A tryptophan on a loop, flanked in the site by tyrosines and lysines, marks the surface where a helical minibinder of 69 residues meets its target, a YdhG-like domain-containing protein. All structures and binding effects described here are predicted by computation, and none is measured in a laboratory.

Target sequence: MTDKKPFATIDEYISIFPADIQVILEKVRQAIHKAAPEAAETMSYAIPTFDLNGKHVVFFAGWKHHISLYPLPAGDEAFQQAIAHYKRAKGSIQFPLDKPIPYDLVVQIVTLLIKETPEKGS

Starting binder: ESPLARHIRFLMRIIDEVRRRVKEEIARLKREGARRNAGDIRTLQAILGDIEADDRVATAEQAADAAAQ

In silico complex, binder last:
């Protein structure tokens, strides 16, 4: 019965993880708030979502061995070099849970996403 | 039961629902205009990729837990 209820909040989402992972996810959440203080928290596709001006700006999720942010901004050449050693898909970047999470880079990513949000889908 | 086992079991239930909804949304966005929706499609495809990767890990760990019984 309770098995079929979706997450209503980011708090509920984080609560299902082991305690050490909860700390990491909370710090990611706060880094996103630092970059986007006006963004509203919500849940989309059962993962944490931040909305600004009625549009999804960034998602984050915890996985077995990494966390991911979606989407990945273009940025400049310096940004691309800064992320080059992280595993990436065309729309995501992964941070291994067995390494320190680069919270300052998370702030930078979200700042870029806000600046780069396309008018046509934003 | 261990916290890890509970976490994996919960994720597996959600993974099927998320996978289905993400695939449906990708298909819908492609029908509406794949070029105009390319960024959103790419984001959803990345989420789907993480779902598929974690599904394989969770399945392997569940099999290992069963073997340990």
């Amino acid at each position: 019965m309770t098995d079929k209820k979706p997450f209503a909040t980011i708090d509920e989402y984080i609560s299902i993880f082991p305690a050490d992972i909860q700390v990491i996810l909370e710090k990611v959440r706060q880094a996103i708030h630092k970059a986007a203080p006006e963004a509203a928290e919500t849940m989309s596709y059962a993962i944490p979502t931040f909305d600004l001006n009625g549009k999804h700006v960034v998602f984050f999720a915890g996985w077995k061995h990494h966390i991911s942010l979606y989407p990945l901004p273009a940025g400049d050449e310096a940004f691309q070099q800064a992320i080059a050693h992280y595993k990436r898909a065309k729309g995501s970047i992964q941070f291994p849970l067995d390494k320190p999470i680069p919270y300052d880079l998370v702030v930078q990513i979200v700042t870029l996403l806000i600046k780069e949000t396309p008018e046509k889908g934003s | 039961e261990s916290p890890l086992a509970r976490h994996i079991r919960f994720l597996m239930r959600i993974i099927d629902e998320v996978r289905r909804r993400v695939k449906e949304e990708i298909a819908r966005l492609k029908r509406e205009g794949a070029r105009r929706n390319a960024g959103d499609i790419r984001t959803l495809q990345a989420i789907l990729g993480d779902i598929e990767a974690d599904d394989r890990v969770a399945t392997a760990e569940q099999a290992a837990d069963a073997a340990a019984q």

That tryptophan is the target's W63. The binder's second helix lies across it and the neighboring strands, where binder D50 hydrogen-bonds to target H66, S68, Y70 and Q94. The first helix covers target F7, I16, F17 and Y45. Every swap is in the binder, and each mutant is built from and compared with the incumbent, the best design so far.

Predicted binding under V18T+T43V is preserved. Binder T18 rests on target Y45 as the valine does, and binder V43 keeps the threonine's contacts with target F59 and P71. Valine and threonine have nearly the same shape, which may matter more here than a hydroxyl. The starting design remains the incumbent.

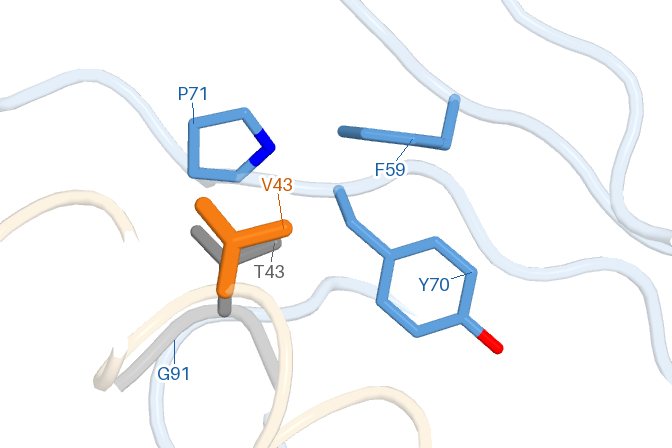
T43V beside target F59, Y70 and P71, with the old side chain in gray, the new one in orange and target residues in blue. The close-ups each come from a single predicted structure, whose polar contacts are dashed; the discussion ignores those that don't recur across predictions.

As a result of V22R+E61R, computed affinity decreases. In the incumbent, V22 lies against target Y45 and E61 forms a salt bridge with target K64. The mutant cannot be placed reliably. A long cation may crowd the tyrosine, or the reversed charge may repel the lysine, and both swaps are dropped.

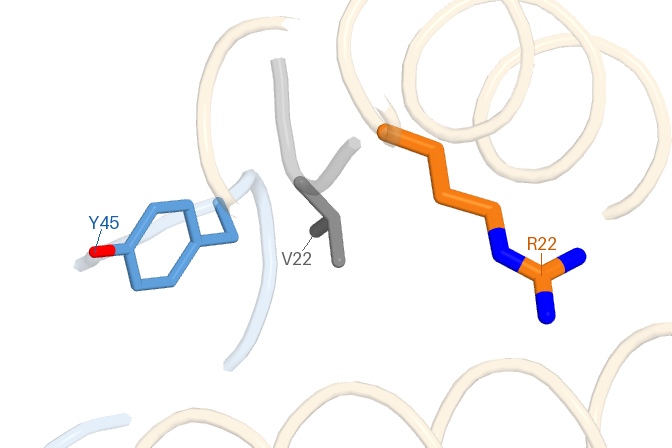
V22R near target Y45, with the mutant superposed on the earlier design's pose.

The prediction for R42E+E61D is essentially no change, and the incumbent stays. Binder position 42 gives up a glancing contact with target K90, while the shorter D61 loses the salt bridge to target K64 and only grazes target H65. The bridge appears dispensable, although new contacts of binder I8 with target K64 and binder E17 with target P6 may compensate.

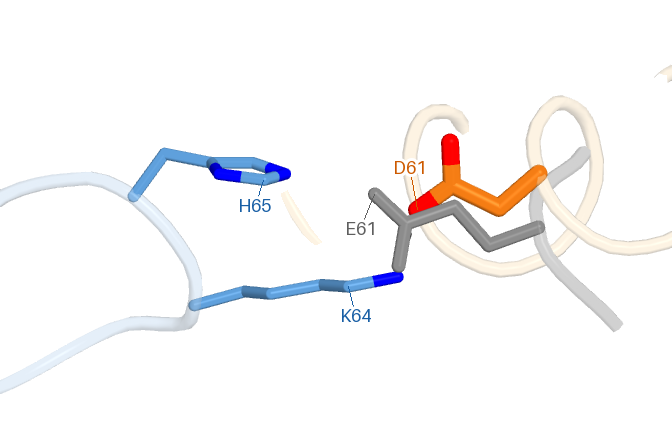
E61D with target K64 and H65, the old binder superposed on the new pose.

E25Y+D50M makes for a far worse predicted binder and is rejected. No dependable pose emerges. The incumbent's E25 leans on target Y45, while its D50 bonds to a cluster of polar target side chains. Methionine cannot reproduce those hydrogen bonds, which is the likelier cause, though the swaps are not tested apart.

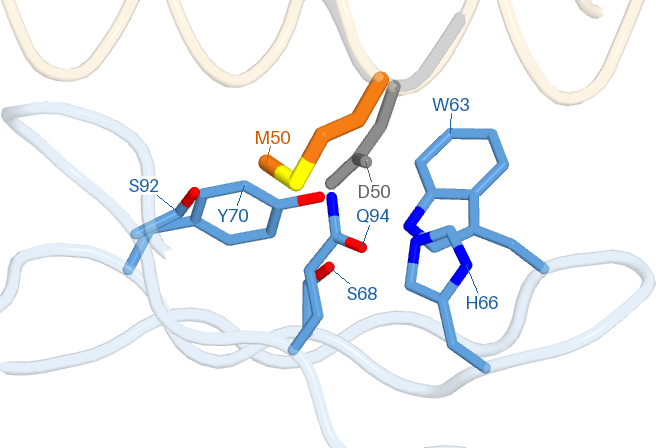
D50M among target W63, H66, S68, Y70 and Q94, overlaid on the earlier design's pose.

The R42H+I47W mutant shows sharply reduced binding in the model and is discarded. Binder R42 only brushes target K90, whereas binder I47 sits against target Y70. The mutant's placement is uncertain, but an indole plausibly needs more room than the isoleucine's position offers.

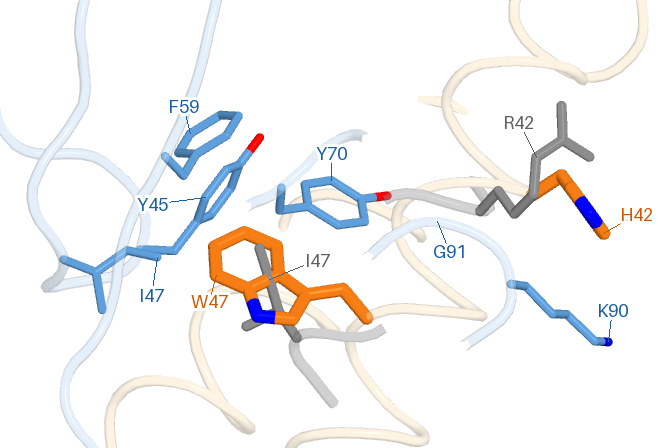
R42H+I47W with target Y45, I47, F59, Y70 and K90.

Compared with the incumbent, the binder carrying I8L+I51V shows a gain in predicted affinity and takes its place. Neither residue at binder position 8 holds a steady target contact, and V51 meets target W63 just as the isoleucine does. Binder F10 even loses its contacts with target F7 and I16. The contacts do not explain the gain.

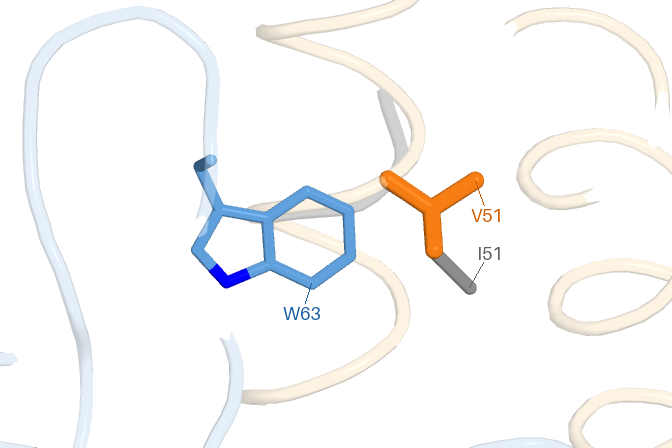
I51V against target W63.

Modelled binding under R13W+D40Y is preserved. Binder R13 touches target K4, and W13 lies on target K5 and F7 instead. Binder D40 has no lasting partner, while Y40 hydrogen-bonds to target Y45 and H56 and rests against target H56 and F59. Added contact evidently need not bring an advantage, and neither swap is kept.

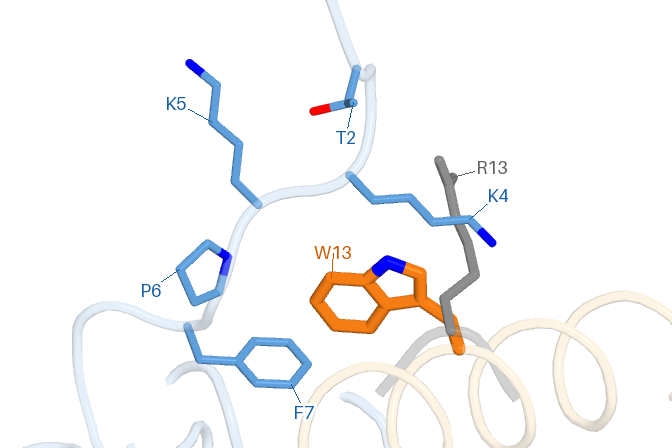
R13W beside target K4, K5, P6 and F7.

With R42D, expected affinity holds. Aspartate contacts target K90 as arginine does. An acid beside a lysine might seem an improvement, but charge pairs exposed to water often contribute little, which may be the case here. The incumbent keeps R42.

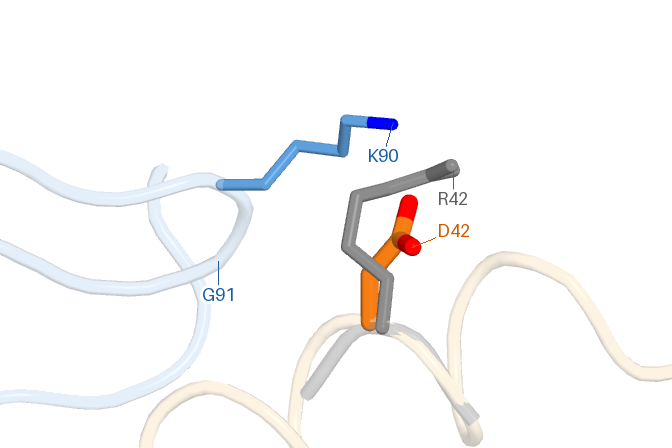
R42D next to target K90 and G91.

The computed verdict on D50L+E61H is a large loss, and the pair is dropped. The incumbent's D50 hydrogen-bonds to target W63, H66, S68, Y70 and Q94, and its E61 pairs with target K64. The mutant finds no convincing pose. Since an earlier mutant sheds that salt bridge without penalty, suspicion falls on the leucine, which resembles aspartate in outline but has no side-chain acceptor.

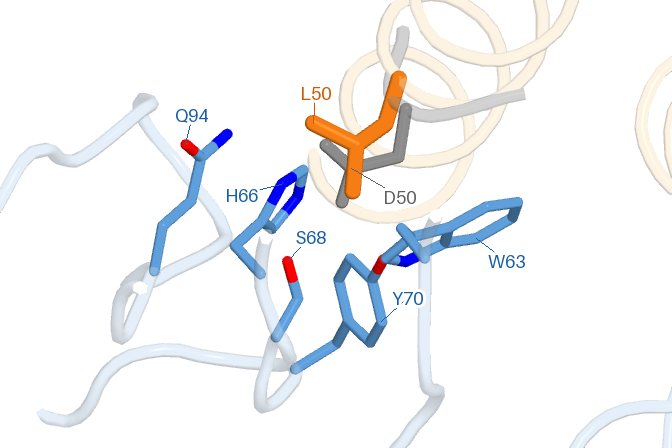
D50L amid target W63, H66, S68, Y70 and Q94, with the mutant set onto the earlier design's pose.

E17L+R21P makes for a better predicted binder, which becomes the incumbent. Binder E17 scarcely reaches target A46, but L17 nestles along the target loop of K4, K5, P6 and F7. Binder P21 retains the arginine's contact with target Y45. Elsewhere, binder F10, L11 and R13 pick up target I16, K64 and F7 respectively, and binder H7 loses a hydrogen bond to the backbone of target I16. Nonpolar packing by the leucine is an attractive explanation, but proline can bend a helix and may share the credit.

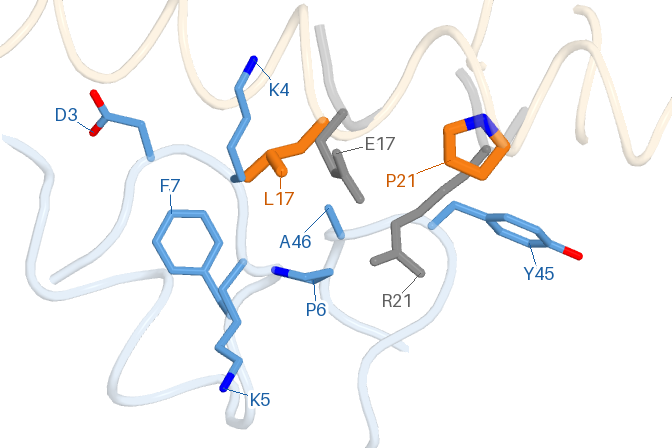
E17L+R21P with target K4, K5, P6, F7, Y45 and A46.

The L17Y+I47W mutant shows greatly reduced computed binding and is set aside. In the incumbent, L17 fits the target's N-terminal loop and binder I47 touches target I47 and Y70. The mutant has no trustworthy placement. I47W is common to this loss and an earlier one, which suggests crowding, although the tyrosine may also do harm.

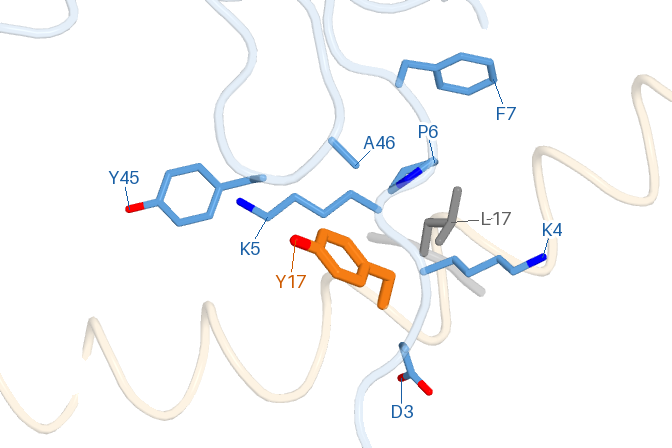
L17Y beside target K4, K5, P6 and F7.

Relative to the incumbent, the binder carrying F10N shows a large gain in predicted affinity and is carried forward. Phenylalanine simply rests on target I16. Asparagine keeps that contact and adds a hydrogen bond to the same residue's backbone. Because the swap is made alone, the credit is its own. Target I16 lies at the end of a helix, where backbone carbonyls often lack partners, so a small amide probably supplies what a phenyl ring cannot.

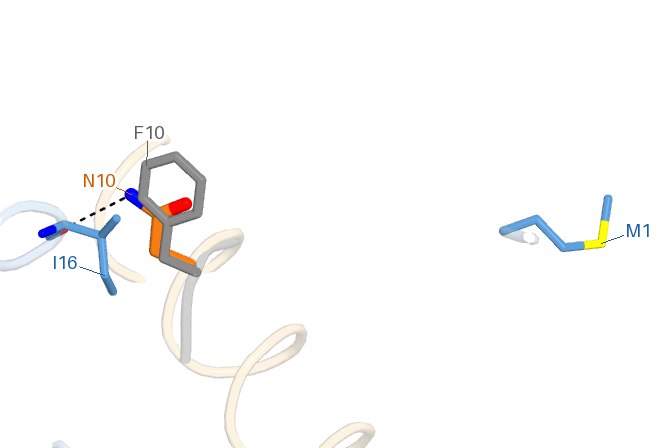
F10N with target M1 and I16.

Binding under R42N+A46L is predicted to be preserved, and the incumbent stands. Binder N42 lets go of target K90. Binder L46 keeps the alanine's contacts with target Y70 and G91 and extends to target S92. Binder T43 gains target Y70 and binder I47 gains target F59, but D50 loses its hydrogen bonds to target W63 and H66. Extra packing and a thinner polar network may cancel.

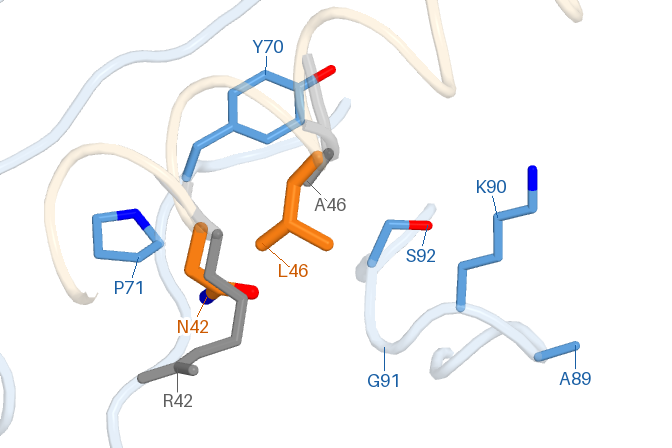
R42N+A46L near target Y70, K90, G91 and S92.

As a result of L8F+V57R, modelled affinity decreases steeply, and neither swap survives. In this incumbent, L8 and V57 both lie against target K64. F8 has no stable target contact, and R57 turns to target H65, packing and hydrogen-bonding there. Binder H7 also loses target K64, and binder I14 loses target Y13. The new bond apparently cannot repay the packing lost around the lysine.

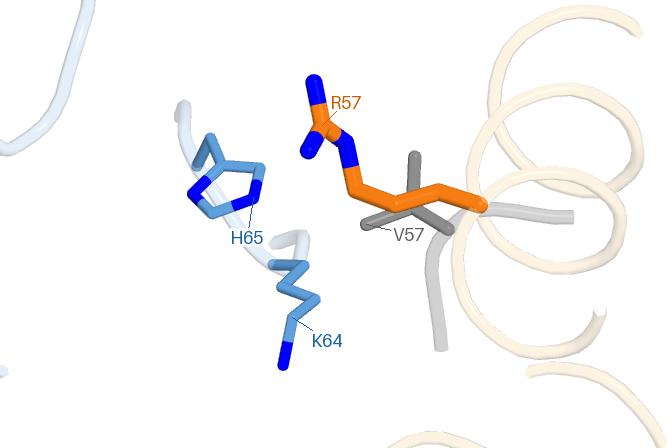
V57R beside target K64 and H65.

The prediction for L17F+V51M is a heavy loss, so the incumbent is retained. Binder F17 touches the same target loop residues as the leucine, and M51 still meets target W63. However, binder R13 loses its hydrogen bond to the backbone of target K5, and binder V18 parts from target A46. The larger side chains may keep their own partners while displacing their neighbors, though neither can be blamed alone.

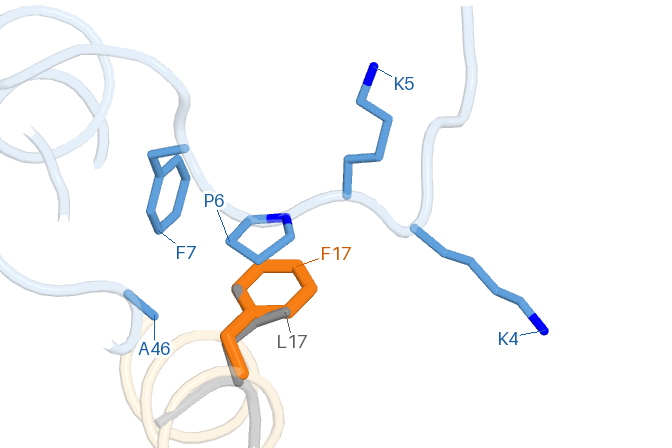
L17F against target K4, K5, P6 and F7.

P21A+E25D makes for an essentially unchanged binder in the model and is not adopted. Both binder positions stay against target Y45, and D25 adds a hydrogen bond to it. Proline thus seems inessential at position 21, which hints, without proof, that leucine drives the gain from E17L+R21P.

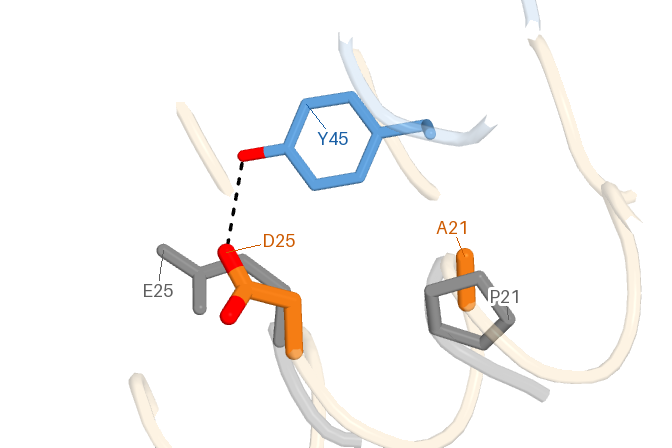
P21A+E25D around target Y45.

The R42K mutant shows about the same predicted binding, and R42 stays. Lysine lies against target K90 much as arginine does. With aspartate also tolerated, this binder position seems indifferent to charge.

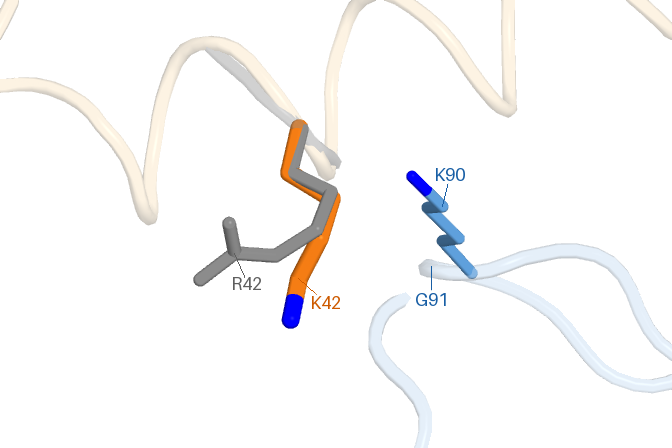
R42K alongside target K90 and G91.

Compared with the incumbent, the binder carrying N10W+D54M shows a large loss of computed affinity and is rejected. Binder W10 leaves target I16 for target F17 and P18, forfeiting the asparagine's backbone hydrogen bond. Binder M54 still covers target W63 and K64 but lacks the aspartate's bond to the K64 backbone. Binder H7, L8 and L11 also lose target P18, K64 and W63 respectively. Each swap trades a directional bond for bulk, and either could account for the result.

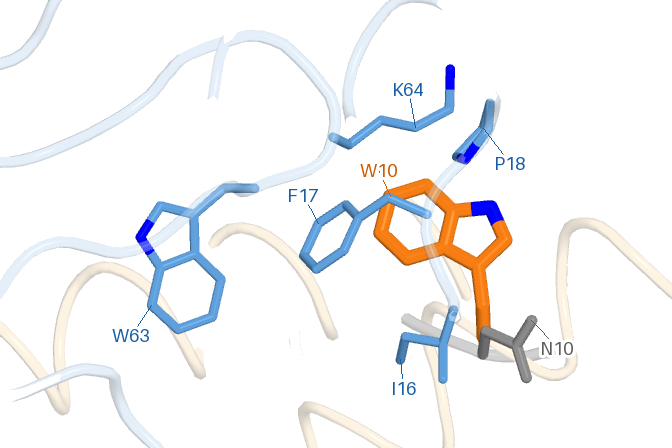
N10W near target I16, F17 and P18.

Predicted binding under N10L+I14W is severely impaired, and the incumbent holds. Binder L10 touches target I16 without bonding to its backbone. Binder I14 sits among target F7, Y13, I16 and F17. W14 keeps F7 and Y13, but reaches across to target I47, A61 and W63 and bonds to the backbone of target A46. Meanwhile binder L11 loses target W63, and binder R13 loses target F7 and its bond to the K5 backbone. The missing amide, an intrusive indole or both may be responsible.

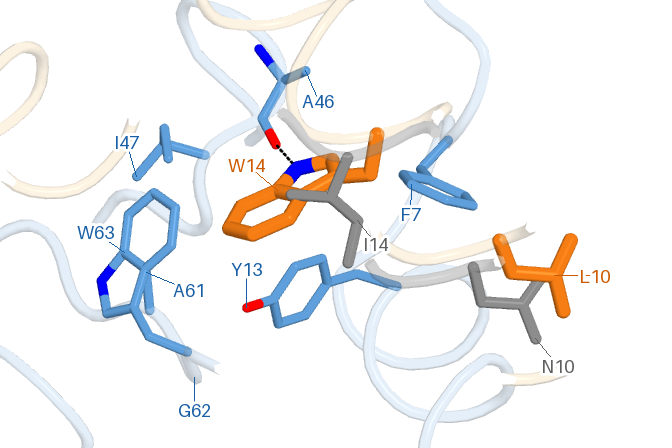
N10L+I14W with target F7, Y13, A46, I47 and W63.

The best design overall carries I8L+F10N+E17L+R21P+I51V. It is predicted to bind far better than the start, and its interface is modelled with confidence.

Final binder: ESPLARHLRNLMRIIDLVRRPVKEEIARLKREGARRNAGDIRTLQAILGDVEADDRVATAEQAADAAAQ

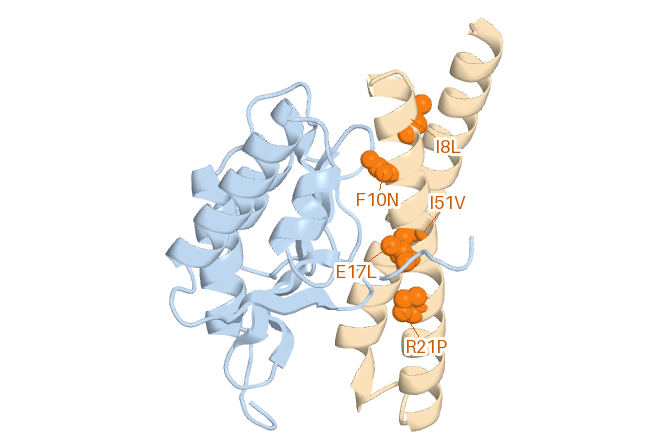
The whole final complex, with the target in pale blue, the binder in pale orange and the side chains that differ from the start as orange spheres.

Against this target, the predictions favor short polar side chains at precise positions, surrounded by nonpolar ones of moderate size. The clearest case is asparagine at binder position 10, bonded to the backbone of target I16. Paired swaps also point to aspartate at position 50, facing target W63, H66, S68, Y70 and Q94, and less firmly to aspartate at position 54, bonded to the backbone of target K64.

For packing, the favored binder sets I14 among target F7, Y13, I16 and F17, and L17 along the target's N-terminal loop. Its I47 rests on target Y70, its V51 on target W63, and its L8 and V57 on target K64. Binder position 42 accepts either charge, and positions 18, 21, 25, 43 and 61 tolerate modest changes.

The predictions disfavor mutants that replace the polar anchors with hydrophobic residues, or that enlarge the closely fitted side chains, as tryptophan does at binder position 14 or 47. Extra bulk is tolerated at binder positions 13, 40 and 46, but it brings no predicted gain.